A phenylalanine flanked by acidic residues marks this helical site on an Hpt domain-containing protein from a Chloroflexota bacterium. All structures and binding effects here are computed, not measured.

Target: MTDPIDAAVFAALVEMTGGEIDFVDELVDTYLEDGRNQLDAMRAAVAAEDDRSLGRAAHSLKSGSLNVGAMGLGELCRALEEAARSGSVPDASERVAAIDAGFDGARRELLAEREHRAPR

Starting minibinder: MRYSRELYEKFAEITEKLAKEQGLEGTPKEKLEQLEERGSDSPEADFLYFLLKSLLRVEDALEEMEQ

Structure prediction before any mutation:
């Protein structure tokens, strides 16, 4: 079983920000807000049978996921993006549901990490 | 809210440095469009894309607060 967030990748993100905690928190909040929007876009694209929009939404969530260390979620997004480019997305609704579940797992772990750092 | 001019400046500084390394110019929105056109899959390009989205988000928040 793979953790929702790869600790080494997340640590690398922190190092890239110069260890600035407010910067890290903003990047995480940007990811979480953007990810919710991309999931909404994916659902709309599936309903409209719009593979191009589906691929764009998958690409965007993949990018954010890889940066915060959500590697399993990133792989699901990569596979969806590739399927959308090929013009054949079997089980599109199920794929988006799996991505939604993975995003919720990543969200919970990112917020839990923030709580462990919270000042006392 | 933790949005501040100081946070914006930190984002802008790192973003500009990485954008130069990728050969990108223009406003943050223009840089984002250039990355999307390239279809880059490098870790550096993915991080810059993410930074540009964050920078635009912080910028919008600051404009709202300053109104």
């Amino acid at each position: 079983m793979t953790d929702p967030i790869d600790a080494a990748v997340f640590a690398a993100l922190v190092e890239m920000t110069g260890g600035e905690i407010d910067f890290v928190d903003e990047l995480v909040d940007t990811y979480l807000e953007d990810g919710r929007n991309q999931l909404d876009a994916m659902r709309a694209a599936v309903a409209a049978e719009d593979d191009r929009s589906l691929g764009r939404a998958a690409h965007s969530l993949k990018s954010g996921s890889l940066n915060v260390g959500a590697m399993g979620l990133g792989e699901l997004c990569r596979a969806l993006e590739e399927a959308a480019r090929s013009g054949s997305v079997p089980d599109a609704s199920e794929r988006v549901a799996a991505i939604d579940a993975g995003f919720d797992g990543a969200r919970r772990e990112l917020l839990a990490e923030r709580e462990h750092r919270a000042p006392r | 809210m933790r949005y501040s001019r100081e946070l914006y400046e930190k984002f802008a500084e790192i973003t500009e440095k990485l954008a130069k390394e990728q050969g990108l110019e223009g406003t943050p929105k223009e840089k984002l469009e250039q990355l999307e056109e390239r279809g880059s899959d490098s870790p550096e390009a993915d991080f810059l894309y993410f930074l540009l989205k964050s920078l635009l988000r912080v910028e919008d928040a600051l404009e709202e607060m300053e109104q």

That phenylalanine is the target's F23, and the binder faces it with its first and third helices. Mutated positions are always the binder's, and each design is compared with the parent, the best design so far.

Do D to E at position 46, F to W at 50 and S to R at 54 improve binding? No, predicted binding is worse. In the parent's third helix, D46 makes a backbone hydrogen bond with the target's N67, F50 rests against T30, Y31 and N67, and S54 hydrogen-bonds to T30. Three larger side chains may crowd this face, but their placement is uncertain.

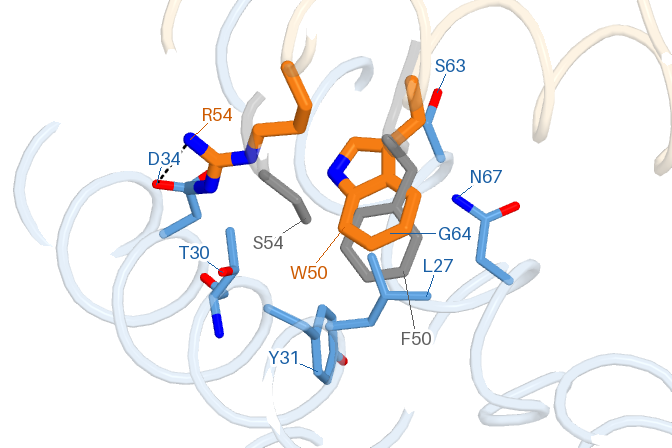
F to W at 50 and S to R at 54 near target T30, Y31 and N67, with old side chains gray, new ones orange and target residues blue. Dashes in these pictures mark polar contacts in a single prediction; only those that persist from model to model count as bonds in the text.

Is L to V at position 24 harmful or helpful? Neither; the prediction is roughly neutral. Neither residue holds onto the target from this loop. A salt bridge appears elsewhere, between binder D41 and target K62, without evident benefit.

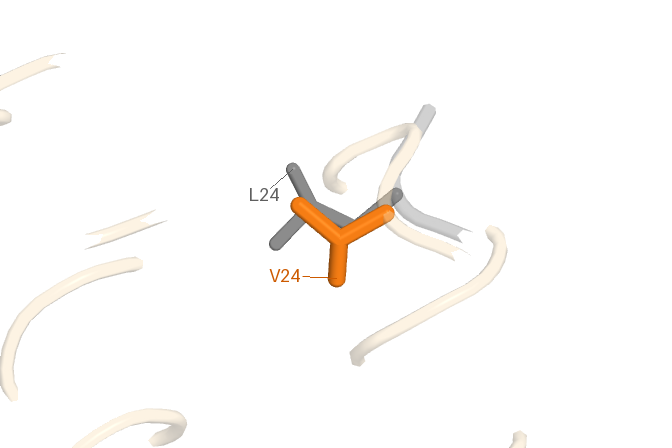
L to V at 24, with no target residue close enough to draw.

Is affinity likely to rise or fall with I to Y at position 14, F to V at 50 and S to N at 54? It is predicted to fall sharply. The parent's I14, in the first helix, touches target F23, while F50 and S54 meet T30. No reliable complex emerges, though valine plausibly covers too little of the surface that F50 occupies.

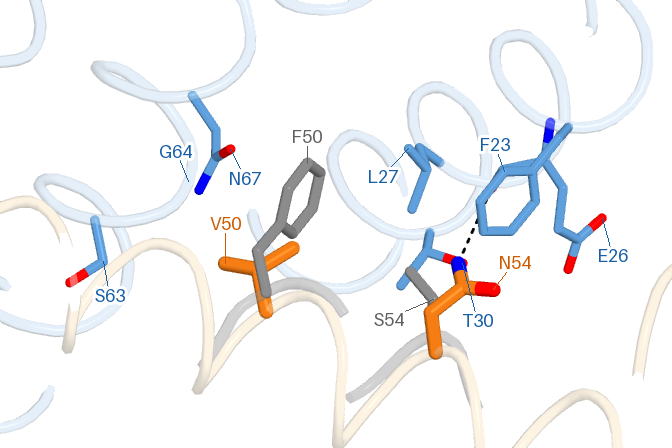
F to V at 50 and S to N at 54 near target L27, T30 and N67.

Do K to M at position 10 and E to H at 36 strengthen binding? No, modelled binding is far worse, with no dependable arrangement. The first helix's K10 forms a salt bridge with target E20, which uncharged methionine cannot do. E36, in the second helix, has no lasting target contact.

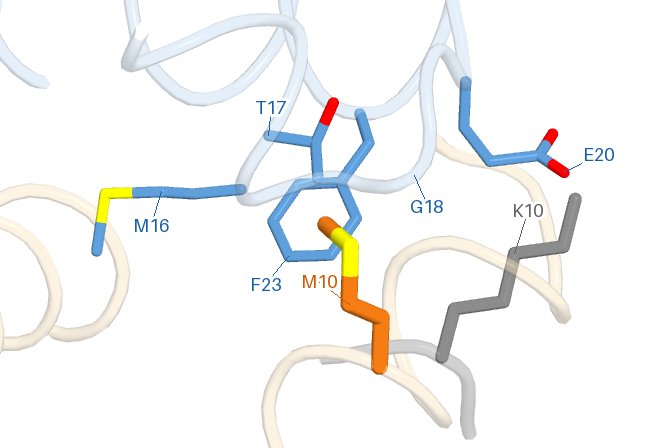
K to M at 10, overlaid on the parent's pose near target E20 and F23.

Are K to M at position 10, S to R at 54 and R to E at 57 harmful or helpful? Very harmful, by prediction. The parent's R57, in the third helix, pairs with target E26 and E33, so glutamate would probably be repelled. The partners of target E20 and T30 change too, and the complex is too uncertain to apportion blame.

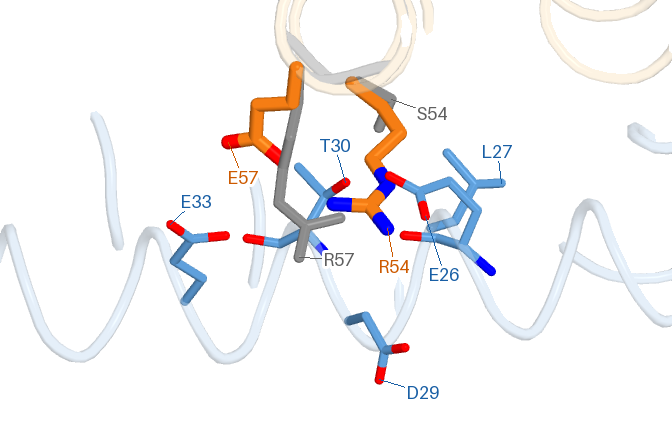
R to E at 57 and S to R at 54, overlaid on the parent's pose near target E26, T30 and E33.

Should affinity rise or fall with R to H at position 2, F to K at 11 and I to R at 14? Likely neither; predicted affinity holds. Near the binder's N terminus, H2 gives up salt bridges with target E26 and D29. K11 keeps F23 and E26 but loses L27, while R14 retains F23, reaches T17 and hydrogen-bonds to the M16 backbone. Elsewhere, binder M1 meets target D25 and binder S54 loses its hydrogen bond. Gains and losses may cancel, and the starting design remains the parent.

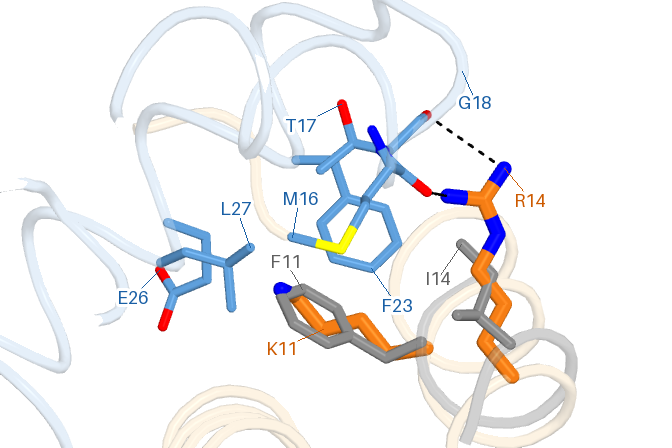
F to K at 11 and I to R at 14 near target M16, F23 and E26.

Do E to H at position 36, F to W at 50 and S to A at 54 improve binding? Yes, predicted binding goes up, and this becomes the parent. W50 keeps target T30, Y31 and N67, adds L13, L27 and V68, and hydrogen-bonds to the L27 backbone. A54 only brushes the target, H36 stays clear, and binder L51 gains target L27. Tryptophan's broad ring and NH donor plausibly suit this largely hydrophobic patch. The first design also has W50 yet fares worse, so its neighbours probably matter, and no mutation earns sole credit.

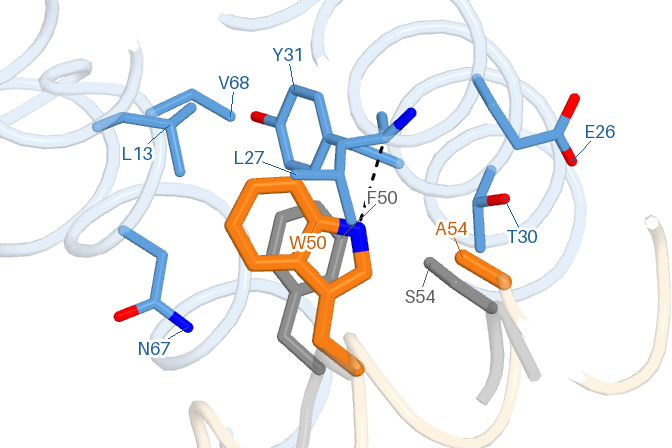
F to W at 50 and S to A at 54 near target L13, L27, Y31 and V68.

Are F to N at position 11 and K to H at 53 harmful or helpful? Strongly harmful in the model, which finds no trustworthy fit. The parent's F11 lies against target F23, E26 and L27, and K53, in the third helix, pairs with D34. Asparagine may be too short to cover a surface that lysine partly reaches, and mostly neutral histidine is a weak partner for aspartate.

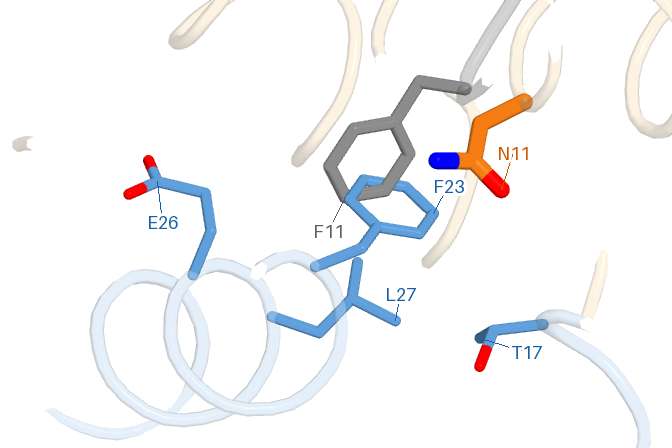
F to N at 11 near target F23, E26 and L27.

Is K to M at position 10, alone, likely to gain or lose affinity? A large loss is predicted, and the binder's placement becomes unclear. This isolates the mutation, suggesting that this parent relies on a positive charge facing target E20.

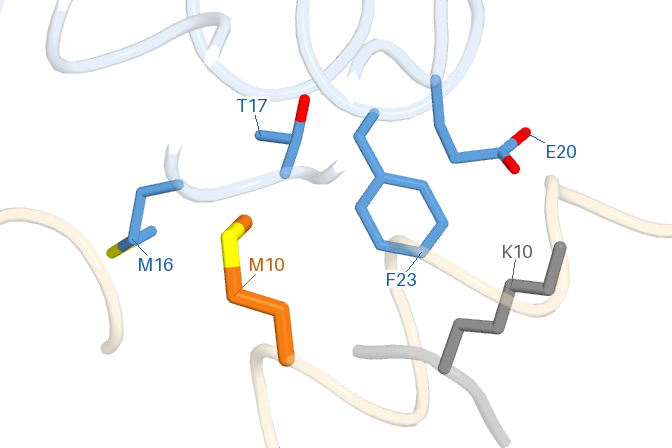
K to M at 10, overlaid on the parent's pose near target M16, E20 and F23.

Do F to Y at position 47, L to E at 51 and A to S at 54 tighten binding? No, computed binding is much weaker. Along the parent's third helix, F47 meets target L13, M16 and N67, L51 meets L27, and A54 grazes T30. Burying polar groups here, especially glutamate, is probably costly, although the new contacts are unresolved.

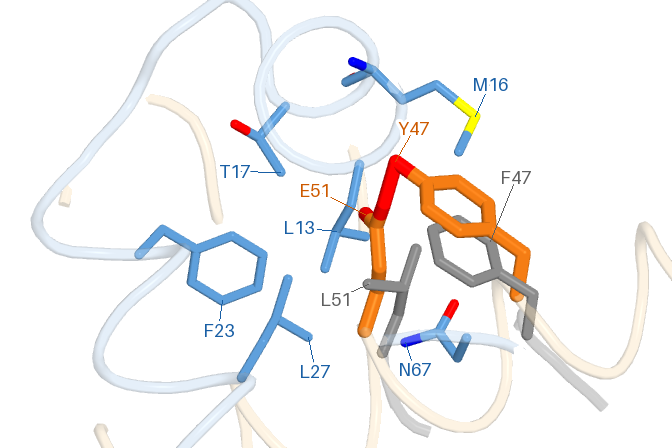
F to Y at 47 and L to E at 51 near target L13, M16 and L27.

Are M to S at position 1, L to V at 24 and L to H at 55 harmful or helpful? They are predicted to be very harmful, leaving no credible complex. The parent's terminal M1 skims target D22, and the other two have no persistent contact, so contacts do not explain this. Histidine might disturb the binder's own packing around its third helix.

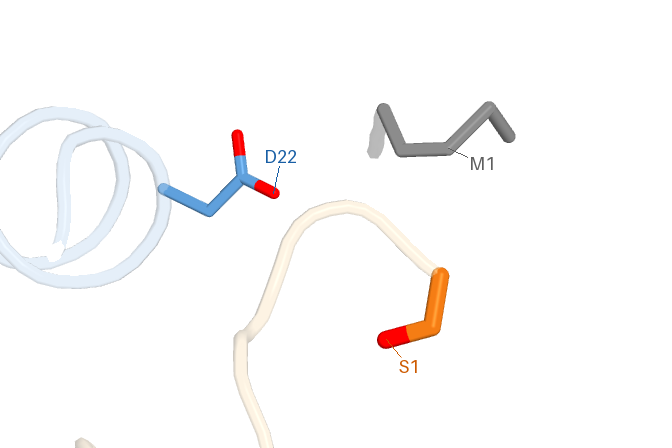
M to S at 1, overlaid on the parent's pose near target D22.

Is affinity likely to rise or fall with L to Y at position 7, F to Y at 11 and F to W at 47? A steep fall is expected. The parent's L7, in the first helix, joins F11 against target F23, while F47 touches M16. All three grow and gain polar groups, perhaps more than this surface accommodates, but the geometry is uncertain.

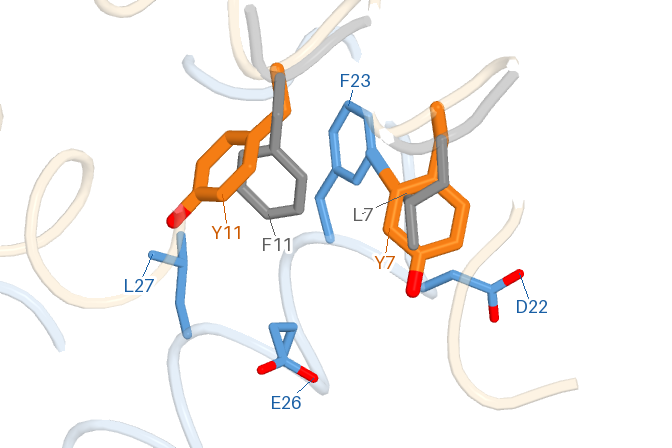
L to Y at 7 and F to Y at 11 near target D22, F23 and L27.

Do K to M at position 10 and Q to K at 22 improve binding? No, predicted binding drops greatly, without a settled pose. The salt bridge with target E20 is removed again. Position 22, in the first helix, lies off the parent's interface, so its new lysine is probably no substitute.

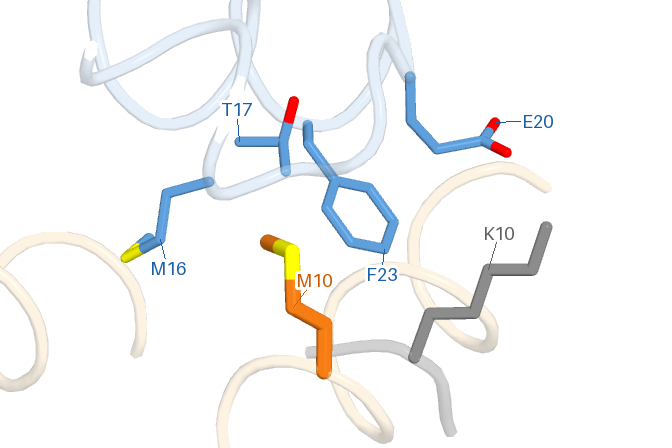
K to M at 10, overlaid on the parent's pose near target T17, E20 and F23.

Is E to R at position 33 harmful or helpful? Neither, according to the prediction, and the parent is kept. This second-helix position engages no target residue with either charge.

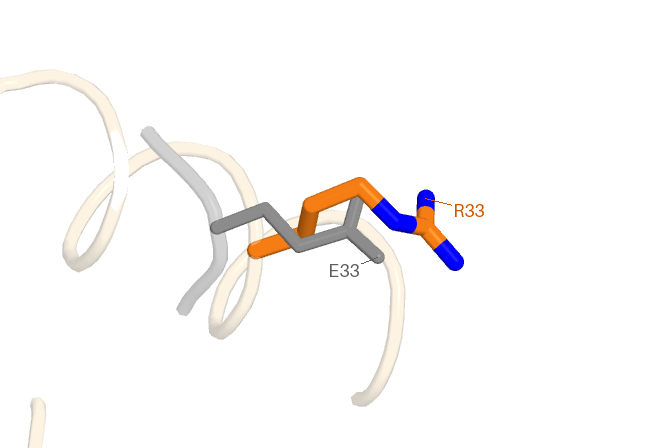
E to R at 33, with no target residue close enough to draw.

Should affinity rise or fall with M to S at position 1, Q to K at 22 and E to S at loop position 25? It is predicted to rise, and all three are carried forward. None makes a stable target contact, and binder F47 loses target N67, so contacts do not account for the gain. A less negative binder may suit the acidic site, although the charge reversal at 33 brings no such benefit.

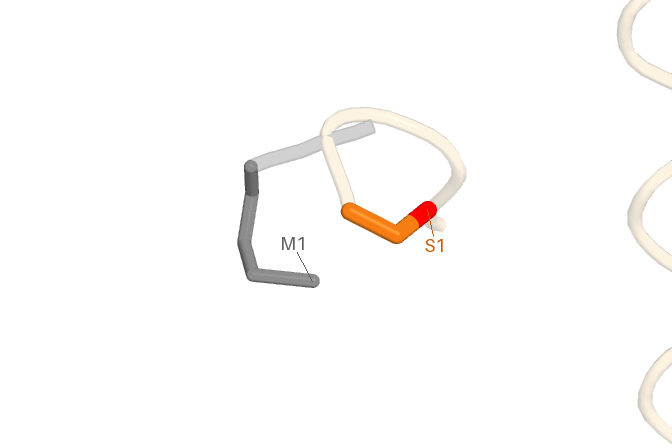
M to S at 1, with the old binder overlaid on the new pose and no target residue close enough to draw.

Do E to K at position 6 and K to M at 10 strengthen binding? Yes, modelled binding improves, giving a new parent. M10 loses the salt bridge but still lies against target E20 and F23. One helical turn away, K6 lightly contacts E20, where E6 had no steady contact. The positive charge seems to have moved, freeing position 10 to be hydrophobic, though the newer parent may also contribute.

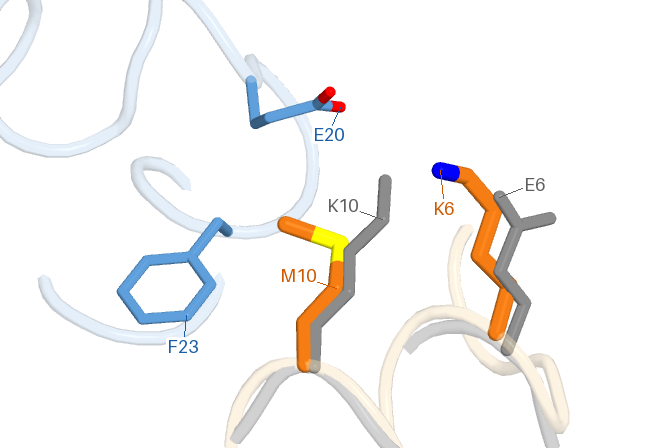
E to K at 6 and K to M at 10 near target E20 and F23.

Is Y to I at position 49 harmful or helpful? Helpful, by prediction, and it is kept. Neither residue engages the target from this third-helix position, and binder S40 loses its hydrogen bond and packing with target H59. The contacts leave the gain unexplained.

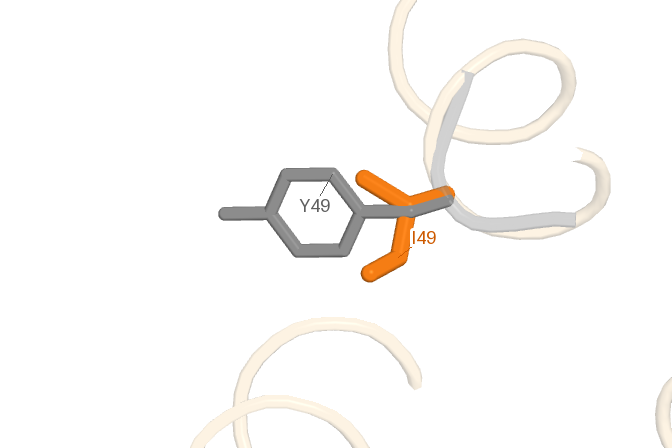
Y to I at 49, with no target residue close enough to draw.

This last design is the best overall, with a confidently modelled interface and predicted binding far better than at the start.

Final sequence: SRYSRKLYEMFAEITEKLAKEKGLSGTPKEKLEQLHERGSDSPEADFLIWLLKALLRVEDALEEMEQ

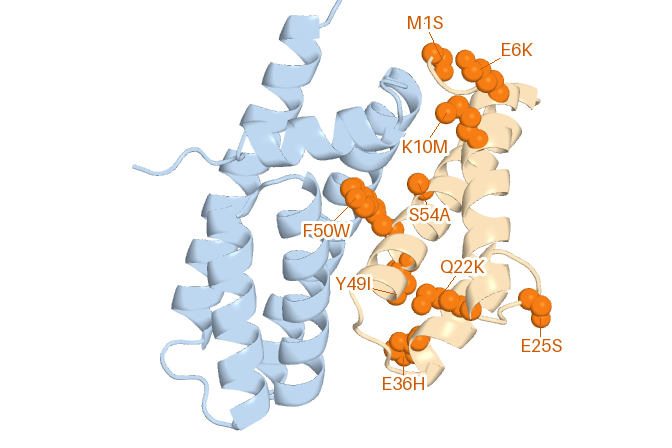
The final complex, with the target pale blue, the binder pale orange and side chains that differ from the start as orange spheres.

The predictions favor a hydrophobic centre ringed by positive charge. Binder L7, M10, F11 and L51 surround target F23, and F47 covers M16. Tryptophan at 50 spans target L13, L27, Y31 and V68, accompanied by a small alanine at 54. Around the edge of the final model, binder K6 forms a salt bridge with target E20, R2 with E26 and D29, K53 with D34, and R57 with E26 and E33, while binder D46 hydrogen-bonds to H59 and S63.

The clearest thing to avoid is leaving target E20 without a positive partner. Evidence from combined mutations also argues, less firmly, against acids at 51 or 57, arginine at 54, small side chains at 11 or 50, histidine at 53 or 55, and enlarging 7, 11 and 47 together.